# Designing an antibody Fv against Protein PRY1-like from Hydra vulgaris

The target sequence, from Protein PRY1-like: MENVLLAHNNKRRMHQDTPDLVWDSKLAAEAKDWAIQIAKAGGLKHSSSSNYGENLYYQWSSAKIDEKNALEKAVESWYSEIKDYNLHTHKSSGTTGHFTQVVWKSSVKLGVGVTSVTQNGGYAVYVVGRYFPPGNYVGEYEKNVKPLK

The starting heavy chain (HC) and light chain (LC), each numbered sequentially: VH: DVQLQESGPSLVKPSQTLSLTCSVTGDSITSAARSWIRKFPGNRLEYMGYVLPNGNTIYNPSLKSRISITRDTSKNQYYLDLNSVTTEDTATYYCANYPYSYWGQGTLVTVSA VL: DIVLTQSPATLSVTPGNSVSLSCRASQSVDGNLHWYQQKSHESPRLLIKAVSQRYSGIPSRFSGSGSGTDFTLSINSVETEDFGMYFCQQDQGMTTTFGGGTKLEIK

A model of the two together, with the target as the first chain:
């Protein structure tokens, strides 16, 4: 839990005027419940609620997956979308919504849930990140996705 | 600088709807969650609800059947409606950002026959 | 609802002395506990966010500590401008509650 919060906050600290997120174990418990549900369904699916932001991550391996490592990889995967996002024009050349939510200035709280299952002859990990207030609101990207320091 | 200012009537009769406006300057109301909070006589503070950047609302369960928070993004204002008031709703009403770093000056609303 | 219980209700102190104000939550709020000052005829003023993080412009004599259910606001060497009401507030999940307050007054 502390490693995934720190991973978020390390990325946020690279951006101007972007405060750290604060852990919320209630958001995390609900995120874990959703991770369990989508693992049972066998695929990534966003929850139906829009009261929070939500990032999803999936990893499969023929070897057992360390959940701490998978959480760090989830944050790296979400943040890596920065390569397709112009920080000055706020135009995207691909899928960038995971990145923008990770660094969304006005999101205050983070809860992350993770579950591991055996699947397709191997091991799968499902990660659900939840953010409150939600980010990625149209028209607010300039104020919430700040340039690098 | 971000400033919030409450406006509306200072006196409301029991059973009526209490309606207040929060005017926001220096910031777009959709850039943050916007809240209403009240302080009763005797210094008790009560969160009433938020309107989120996407327009969704989250209310204090104790008020859920009586409260409505709405907004008008073109006026940069958000609103409180509290239905069926009683004298127990007499309080100073604040608008505030979430997290609560910016507050309005507050407006006293008295509910009296 | 998560109930926040502040103690004492009133604390009388001579300027220059140090004090500690208590806030106890009825269940864990993680680090989602914040402190406010409110002087007469003023709006609440954020002092400490997330247990221990001083807000911009808040003097270093204010500090916060605690975790889970038990939290403390400390004022090292109280100044005359510090008298007033102090509230704790939690925002675990998507809802907010406030404590009943502690009045800090001159002895």

The structures here are predicted, and every binding outcome is computed from them rather than measured.

## HC D27N, I58L and Y98N

Does changing HC D to N at position 27, I to L at 58 and Y to N at 98 weaken or strengthen predicted binding? It weakens it greatly.

In the starting design, HC D27 forms a salt bridge with target K143, while HC I58 and Y98 rest against target F132. The mutant cannot be placed reliably, so lost charge and lost aromatic surface are only plausible causes.

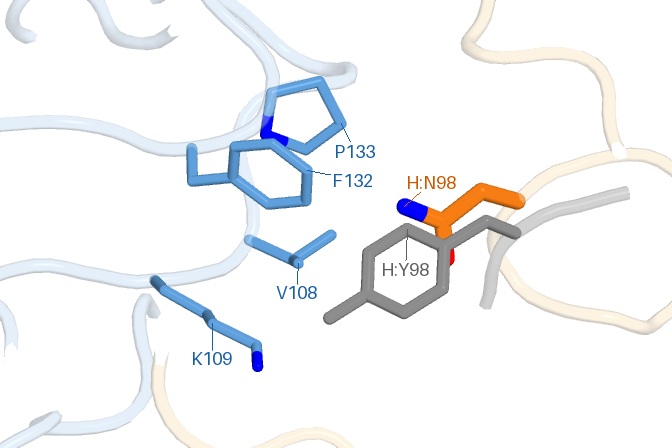
HC Y to N at position 98, with the old side chain gray, the new one orange, and target V108, K109, F132 and P133 blue. Only one of the repeated predictions is pictured each time, with dashes for its possible hydrogen bonds; only those that persist from model to model count as bonds in the text.

## HC S28T and N56S, LC Q92F

What's the verdict on HC S to T at position 28 and N to S at 56, with LC Q to F at 92? Neutral: predicted binding hardly moves, and the starting sequence remains the working design.

HC T28 and S56 preserve hydrogen bonds to target E140 and S50, though the bond to target N51 goes. LC F92 exchanges a hydrogen bond to target S25 for broader packing, perhaps an even trade.

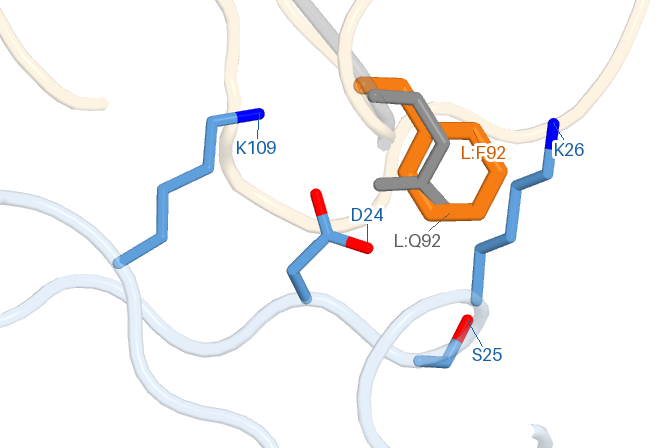
LC Q to F at position 92, beside target D24, S25 and K26.

## HC S31K

Would HC S to K at position 31 make binding worse or better? Worse, the prediction says.

The serine only grazes the target. Lysine gains a backbone hydrogen bond to target S106, but lies against target K143 and near K105, where positive charges probably repel. HC T30 also loses its packing against target Y137.

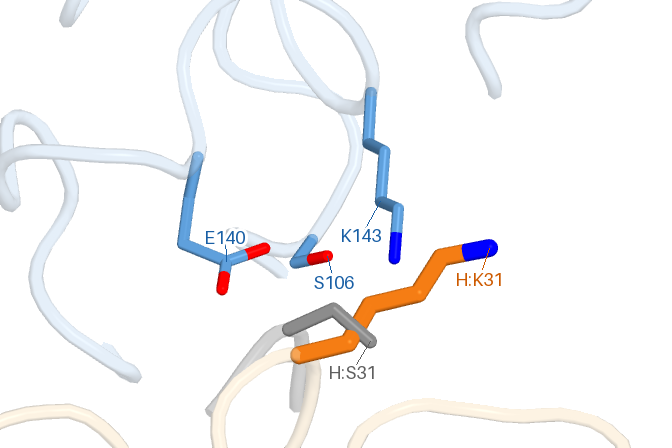
HC S to K at position 31, near target S106, E140 and K143.

## HC A33V

Does HC A to V at position 33 weaken or strengthen binding? It strengthens predicted binding, and this mutant becomes the working design.

Alanine scarcely reaches target P133 from the first HC binding loop, whereas valine settles against it. This nonpolar fit is a likely source of the gain. Nearby, HC S31 acquires a hydrogen bond to target E140, while HC T30 loses its packing.

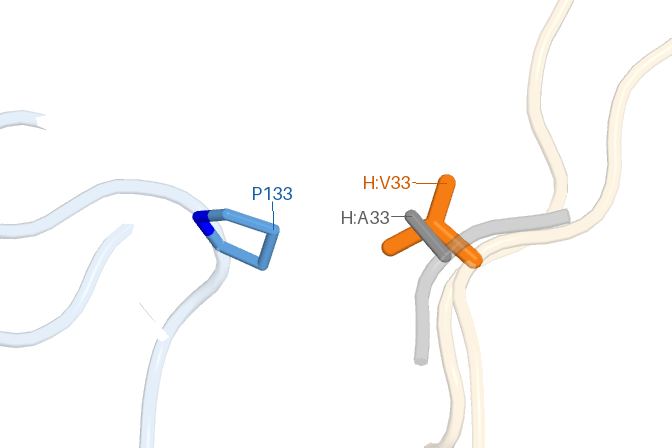
HC A to V at position 33, beside target P133.

## HC T30P, S31I and N56G

How do HC T to P at position 30, S to I at 31 and N to G at 56 fare? Unfavourably, with weaker binding expected.

HC I31 lacks the hydroxyl for serine's hydrogen bonds to target E140 and K143, and HC G56 gives up those to target S50 and N51. HC P30 makes no lasting contact, and the HC D27 salt bridge disappears. The polar losses may add up.

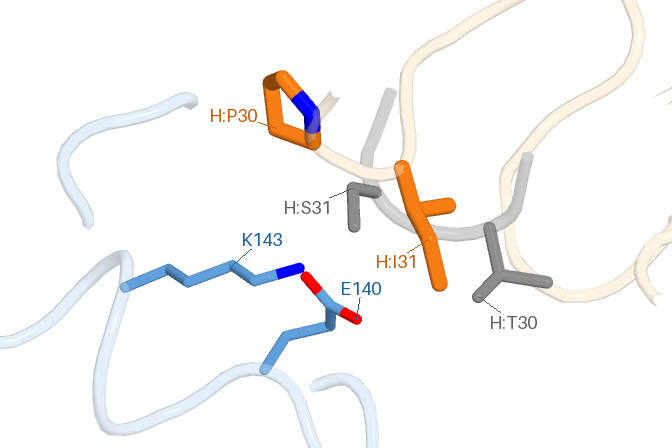
HC S to I at position 31 and T to P at 30, near target E140 and K143.

## HC P99L, LC D30S and A50E

Would HC P to L at position 99, with LC D to S at 30 and A to E at 50, make a worse or better binder? A far worse one, as modelled.

LC S30 removes a negative charge near target D24 but forfeits hydrogen bonds to target S25. HC L99 still touches target V108, and LC E50 now meets target V22. Lost bonds, lost proline rigidity or a charge against a nonpolar side chain could each contribute.

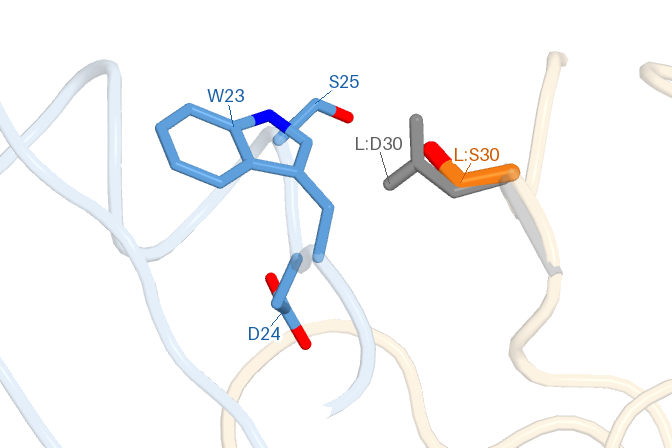
LC D to S at position 30, near target W23, D24 and S25.

## LC M94L

Does LC M to L at position 94 weaken or strengthen binding? Neither; predicted binding is steady, and methionine stays.

Leucine loses contact with target N51 but still lies against target Y52 and F132. These aromatic rings seem to accept either hydrophobic side chain from the third LC loop.

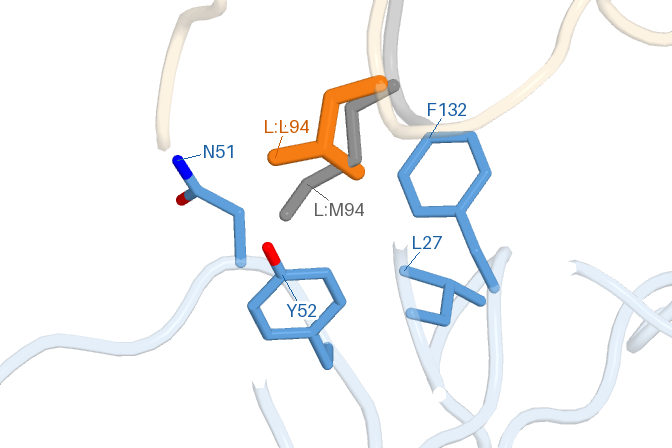
LC M to L at position 94, among target L27, N51, Y52 and F132.

## HC N54Y

What's the verdict on HC N to Y at position 54? Neutral, with computed binding about unchanged, so asparagine remains.

Both residues lean on target Y137, and tyrosine adds hydrogen bonds to the backbone of target N136 and V138. Losses elsewhere may offset these: HC S31 releases target E140, and HC L52 trades target F132 for P134.

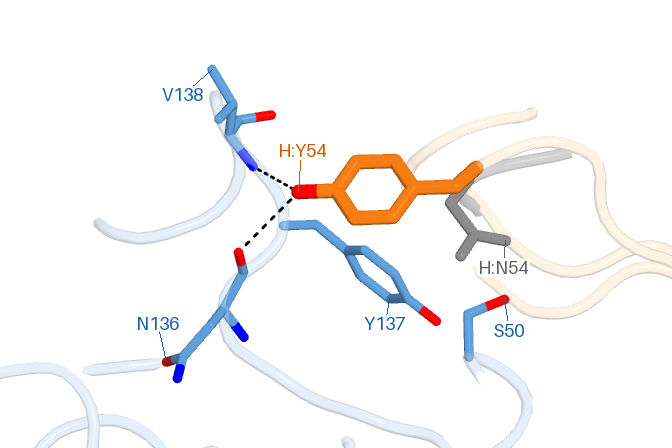
HC N to Y at position 54, near target N136, Y137 and V138.

## HC Y98R, LC D91T and G93V

Would binding be worse or better with HC Y to R at position 98, plus LC D to T at 91 and G to V at 93? It is predicted to be much worse.

In the working design, HC Y98 covers target F132 and P133, while LC D91 and G93 make backbone hydrogen bonds to target K109. Arginine may suit that nonpolar patch poorly, and valine may crowd the loop, but no dependable bound structure emerges to check either idea.

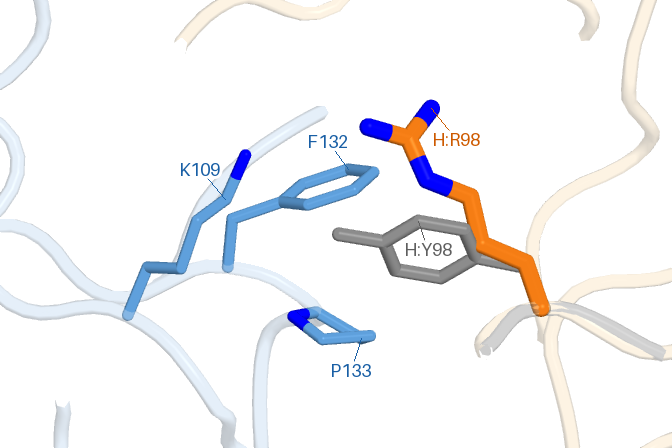
HC Y to R at position 98, overlaid on the earlier design's pose with target K109, F132 and P133.

## HC S31W and Y50W, LC N32Y

Do HC S to W at position 31 and Y to W at 50, with LC N to Y at 32, weaken or strengthen binding? They weaken it in the prediction.

HC W31 still reaches target E140 and K143, HC W50 keeps target F132, and LC Y32 adds packing against target W23, D24 and K109. Yet HC D27 loses its salt bridge, and HC Y98 leaves target F132 and P133. The added bulk may disturb the wider fit.

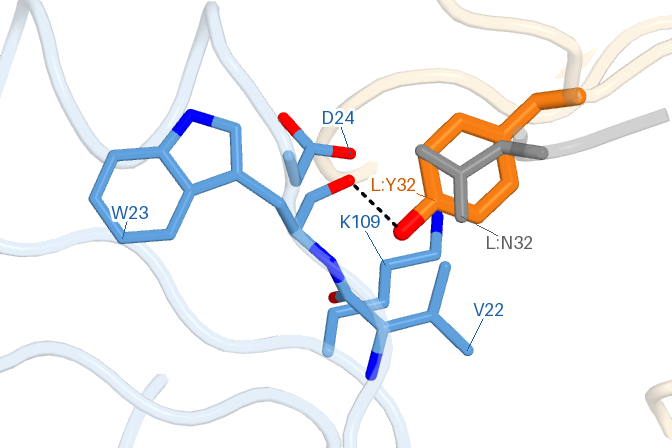
LC N to Y at position 32, beside target V22, W23, D24 and K109.

## LC G31S, N32L and A50N

What's the verdict on LC G to S at position 31, N to L at 32 and A to N at 50? Favourable: modelled binding improves, and all three replacements enter the working design.

LC L32 gives up a hydrogen bond to the backbone of target W23 and nestles against target V22, D24 and K109. LC D91 gains a salt bridge with target K109, although HC S31 and N56 lose hydrogen bonds. Since LC S31 and N50 only brush target V22, leucine is the likeliest contributor, but it is not tested alone.

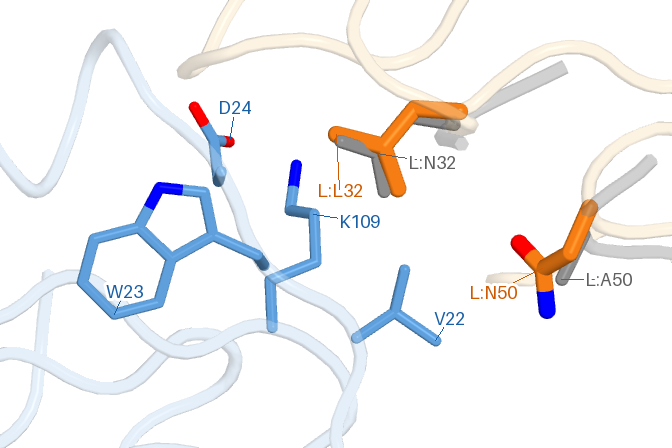
LC N to L at position 32 and A to N at 50, near target V22, W23, D24 and K109.

## HC S31R and T57M, LC G93E

Would HC S to R at position 31 and T to M at 57, with LC G to E at 93, make binding worse or better? Far worse, by computation.

HC R31 forms a salt bridge with target E140, as does LC E93 with target K26, while HC M57 makes no stable contact. However, arginine sits near the positive target K143, and glycine's backbone hydrogen bonds to target D24 and K109 vanish. These costs may outweigh the new charge pairs.

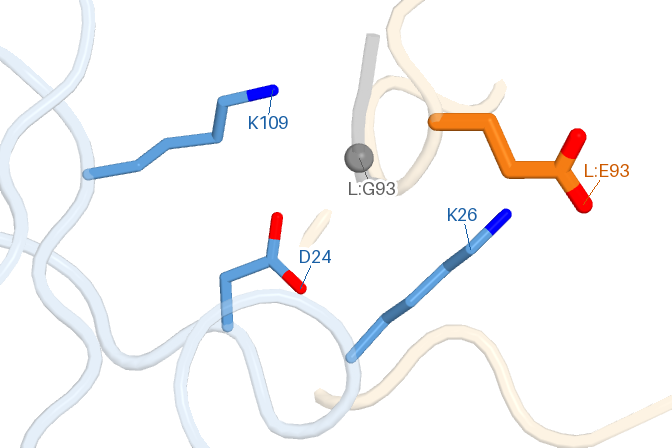
LC G to E at position 93, near target D24, K26 and K109.

## LC D91N, G93S and M94L

Do LC D to N at position 91, G to S at 93 and M to L at 94 weaken or strengthen predicted binding? They weaken it sharply.

The mutant's placement is too uncertain to read contacts from. Because LC L94 was neutral alone in an earlier design, suspicion falls on losing the charge that pairs with target K109, or the glycine that bonds to target D24 and K109.

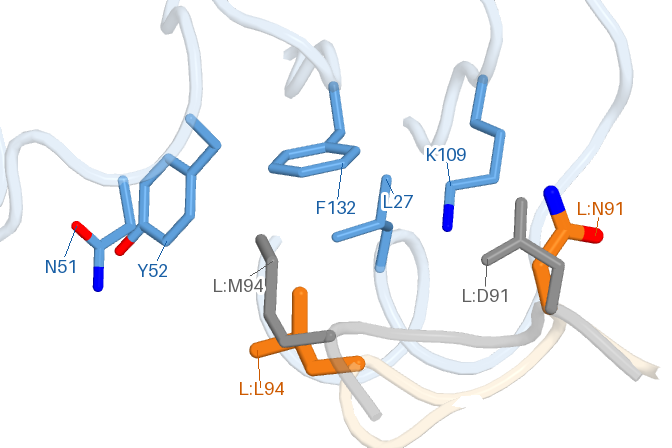
LC M to L at position 94 and D to N at 91, overlaid on the earlier design's pose with target Y52, K109 and F132.

## HC A32G

How does HC A to G at position 32 fare? Neutrally: expected binding is much the same, and alanine is kept.

Neither residue engages the target consistently, so removing the methyl group probably costs the interface little.

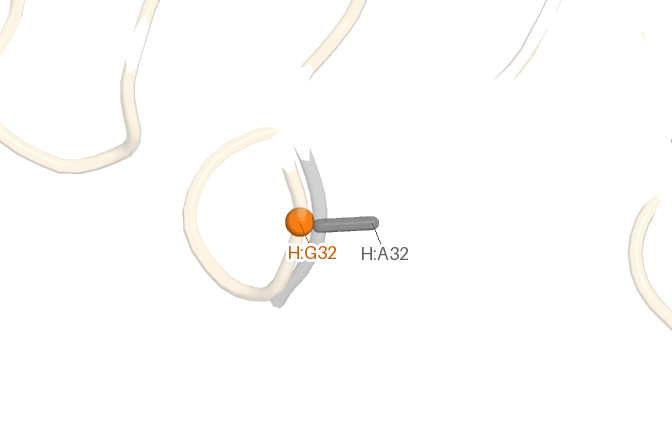
HC A to G at position 32, with no target residue close enough to draw.

## HC S31A and N56S, LC L32Y

Would HC S to A at position 31 and N to S at 56, with LC L to Y at 32, leave binding worse or better? Much worse, according to the prediction.

HC A31 remains peripheral, and HC S56 keeps the hydrogen bond to target S50. LC Y32 adds bonds to the backbone of target V22 and W23, but HC Y98 loses target P133, as it did in the earlier mutant carrying LC Y32. The ring may shift how the chains sit on the target.

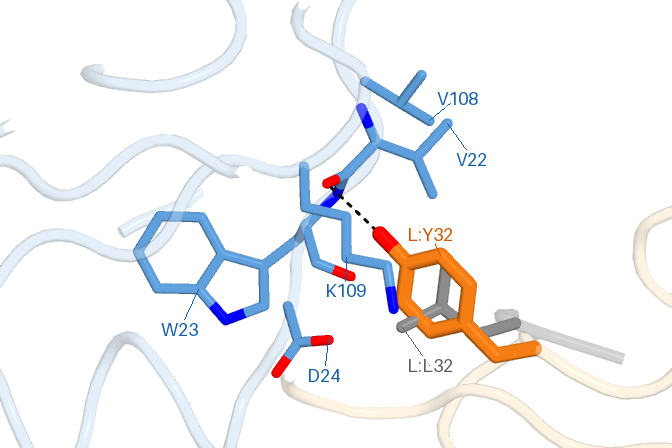
LC L to Y at position 32, beside target V22, W23, D24 and K109.

## HC T30N, LC L32F and G93S

Does HC T to N at position 30, with LC L to F at 32 and G to S at 93, weaken or strengthen binding? It greatly weakens modelled binding.

HC N30 only skims target E140, as threonine did. LC F32 adds contact with target W23, and LC S93 keeps its backbone bonds while reaching target K26. The LC D91 salt bridge to target K109 breaks, however, which may matter more than the extra contact.

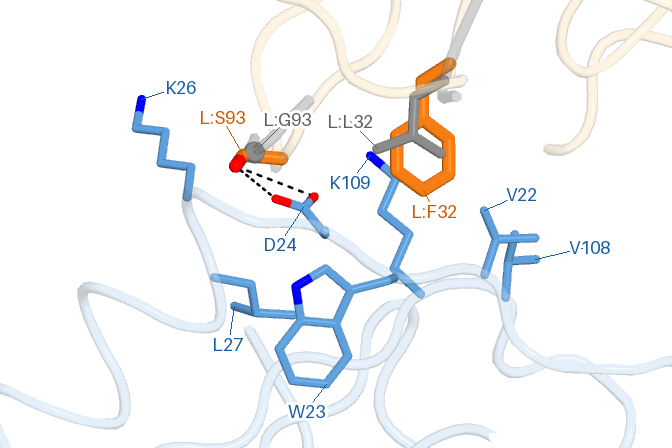
LC L to F at position 32 and G to S at 93, near target W23, D24, K26 and K109.

## HC Y50T, LC Y55H and Q92L

What's the verdict on HC Y to T at position 50, with LC Y to H at 55 and Q to L at 92? Favourable: predicted binding improves, and the working design takes all three.

LC L92 drops the hydrogen bond to target S25 and lies along target D24 as well as K26. HC T50 relinquishes target F132, LC position 55 has no consistent contact either way, and HC S31 regains hydrogen bonds to target E140 and K143. The new packing or restored bonds could explain the gain, but no single replacement can claim it.

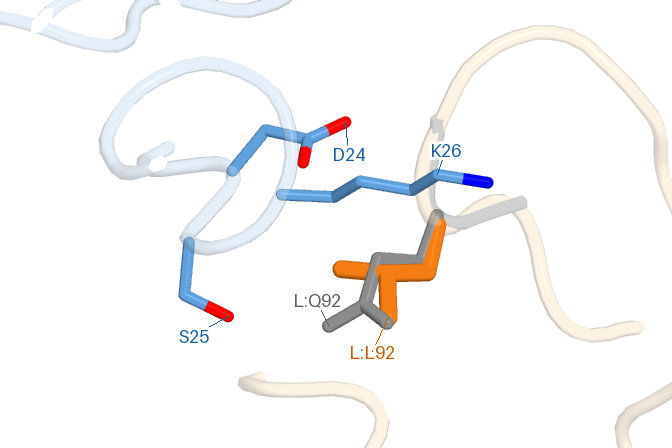
LC Q to L at position 92, beside target D24, S25 and K26.

## What this target wants from a binder

The best design carries HC V33 and T50 with LC S31, L32, N50, H55 and L92. Its interface is confidently modelled, and it is predicted to bind far better than the start.

Its sequence: VH: DVQLQESGPSLVKPSQTLSLTCSVTGDSITSAVRSWIRKFPGNRLEYMGTVLPNGNTIYNPSLKSRISITRDTSKNQYYLDLNSVTTEDTATYYCANYPYSYWGQGTLVTVSA VL: DIVLTQSPATLSVTPGNSVSLSCRASQSVDSLLHWYQQKSHESPRLLIKNVSQRHSGIPSRFSGSGSGTDFTLSINSVETEDFGMYFCQQDLGMTTTFGGGTKLEIK

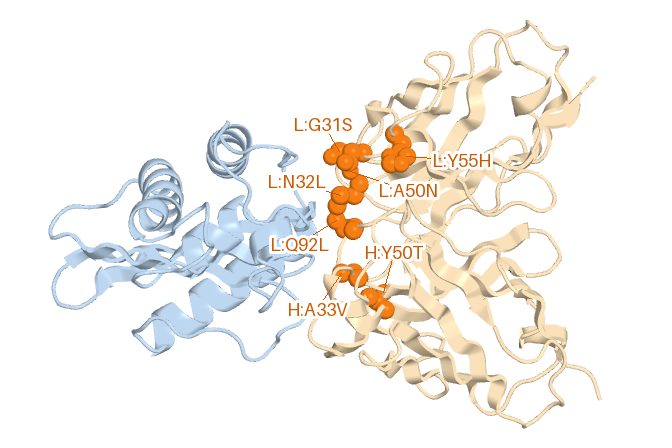
The whole final complex, with the target pale blue, the binder pale orange and side chains that differ from the start as orange spheres.

The predictions favour hydrophobic cover around target F132 and P133, supplied by HC V33, L52, I58 and Y98 and by methionine or leucine at LC 94. Only HC V33 is shown to help as a lone replacement.

Around target V22 to K26 and K109, they favour leucines at LC 32 and 92, aspartates at LC 30 and 91 for hydrogen bonds and a salt bridge, and glycine at LC 93. At target E140 and K143, they favour the small, polar HC S31 alongside the acidic HC D27, and at target S50, a hydrogen-bonding residue at HC 56.

They argue against positive charge at HC 31, aromatic rings at LC 32, and replacing HC Y98, LC D91 or LC G93. Apart from lysine at HC 31, these cautions rest on combined replacements, so the blame at any one position remains uncertain.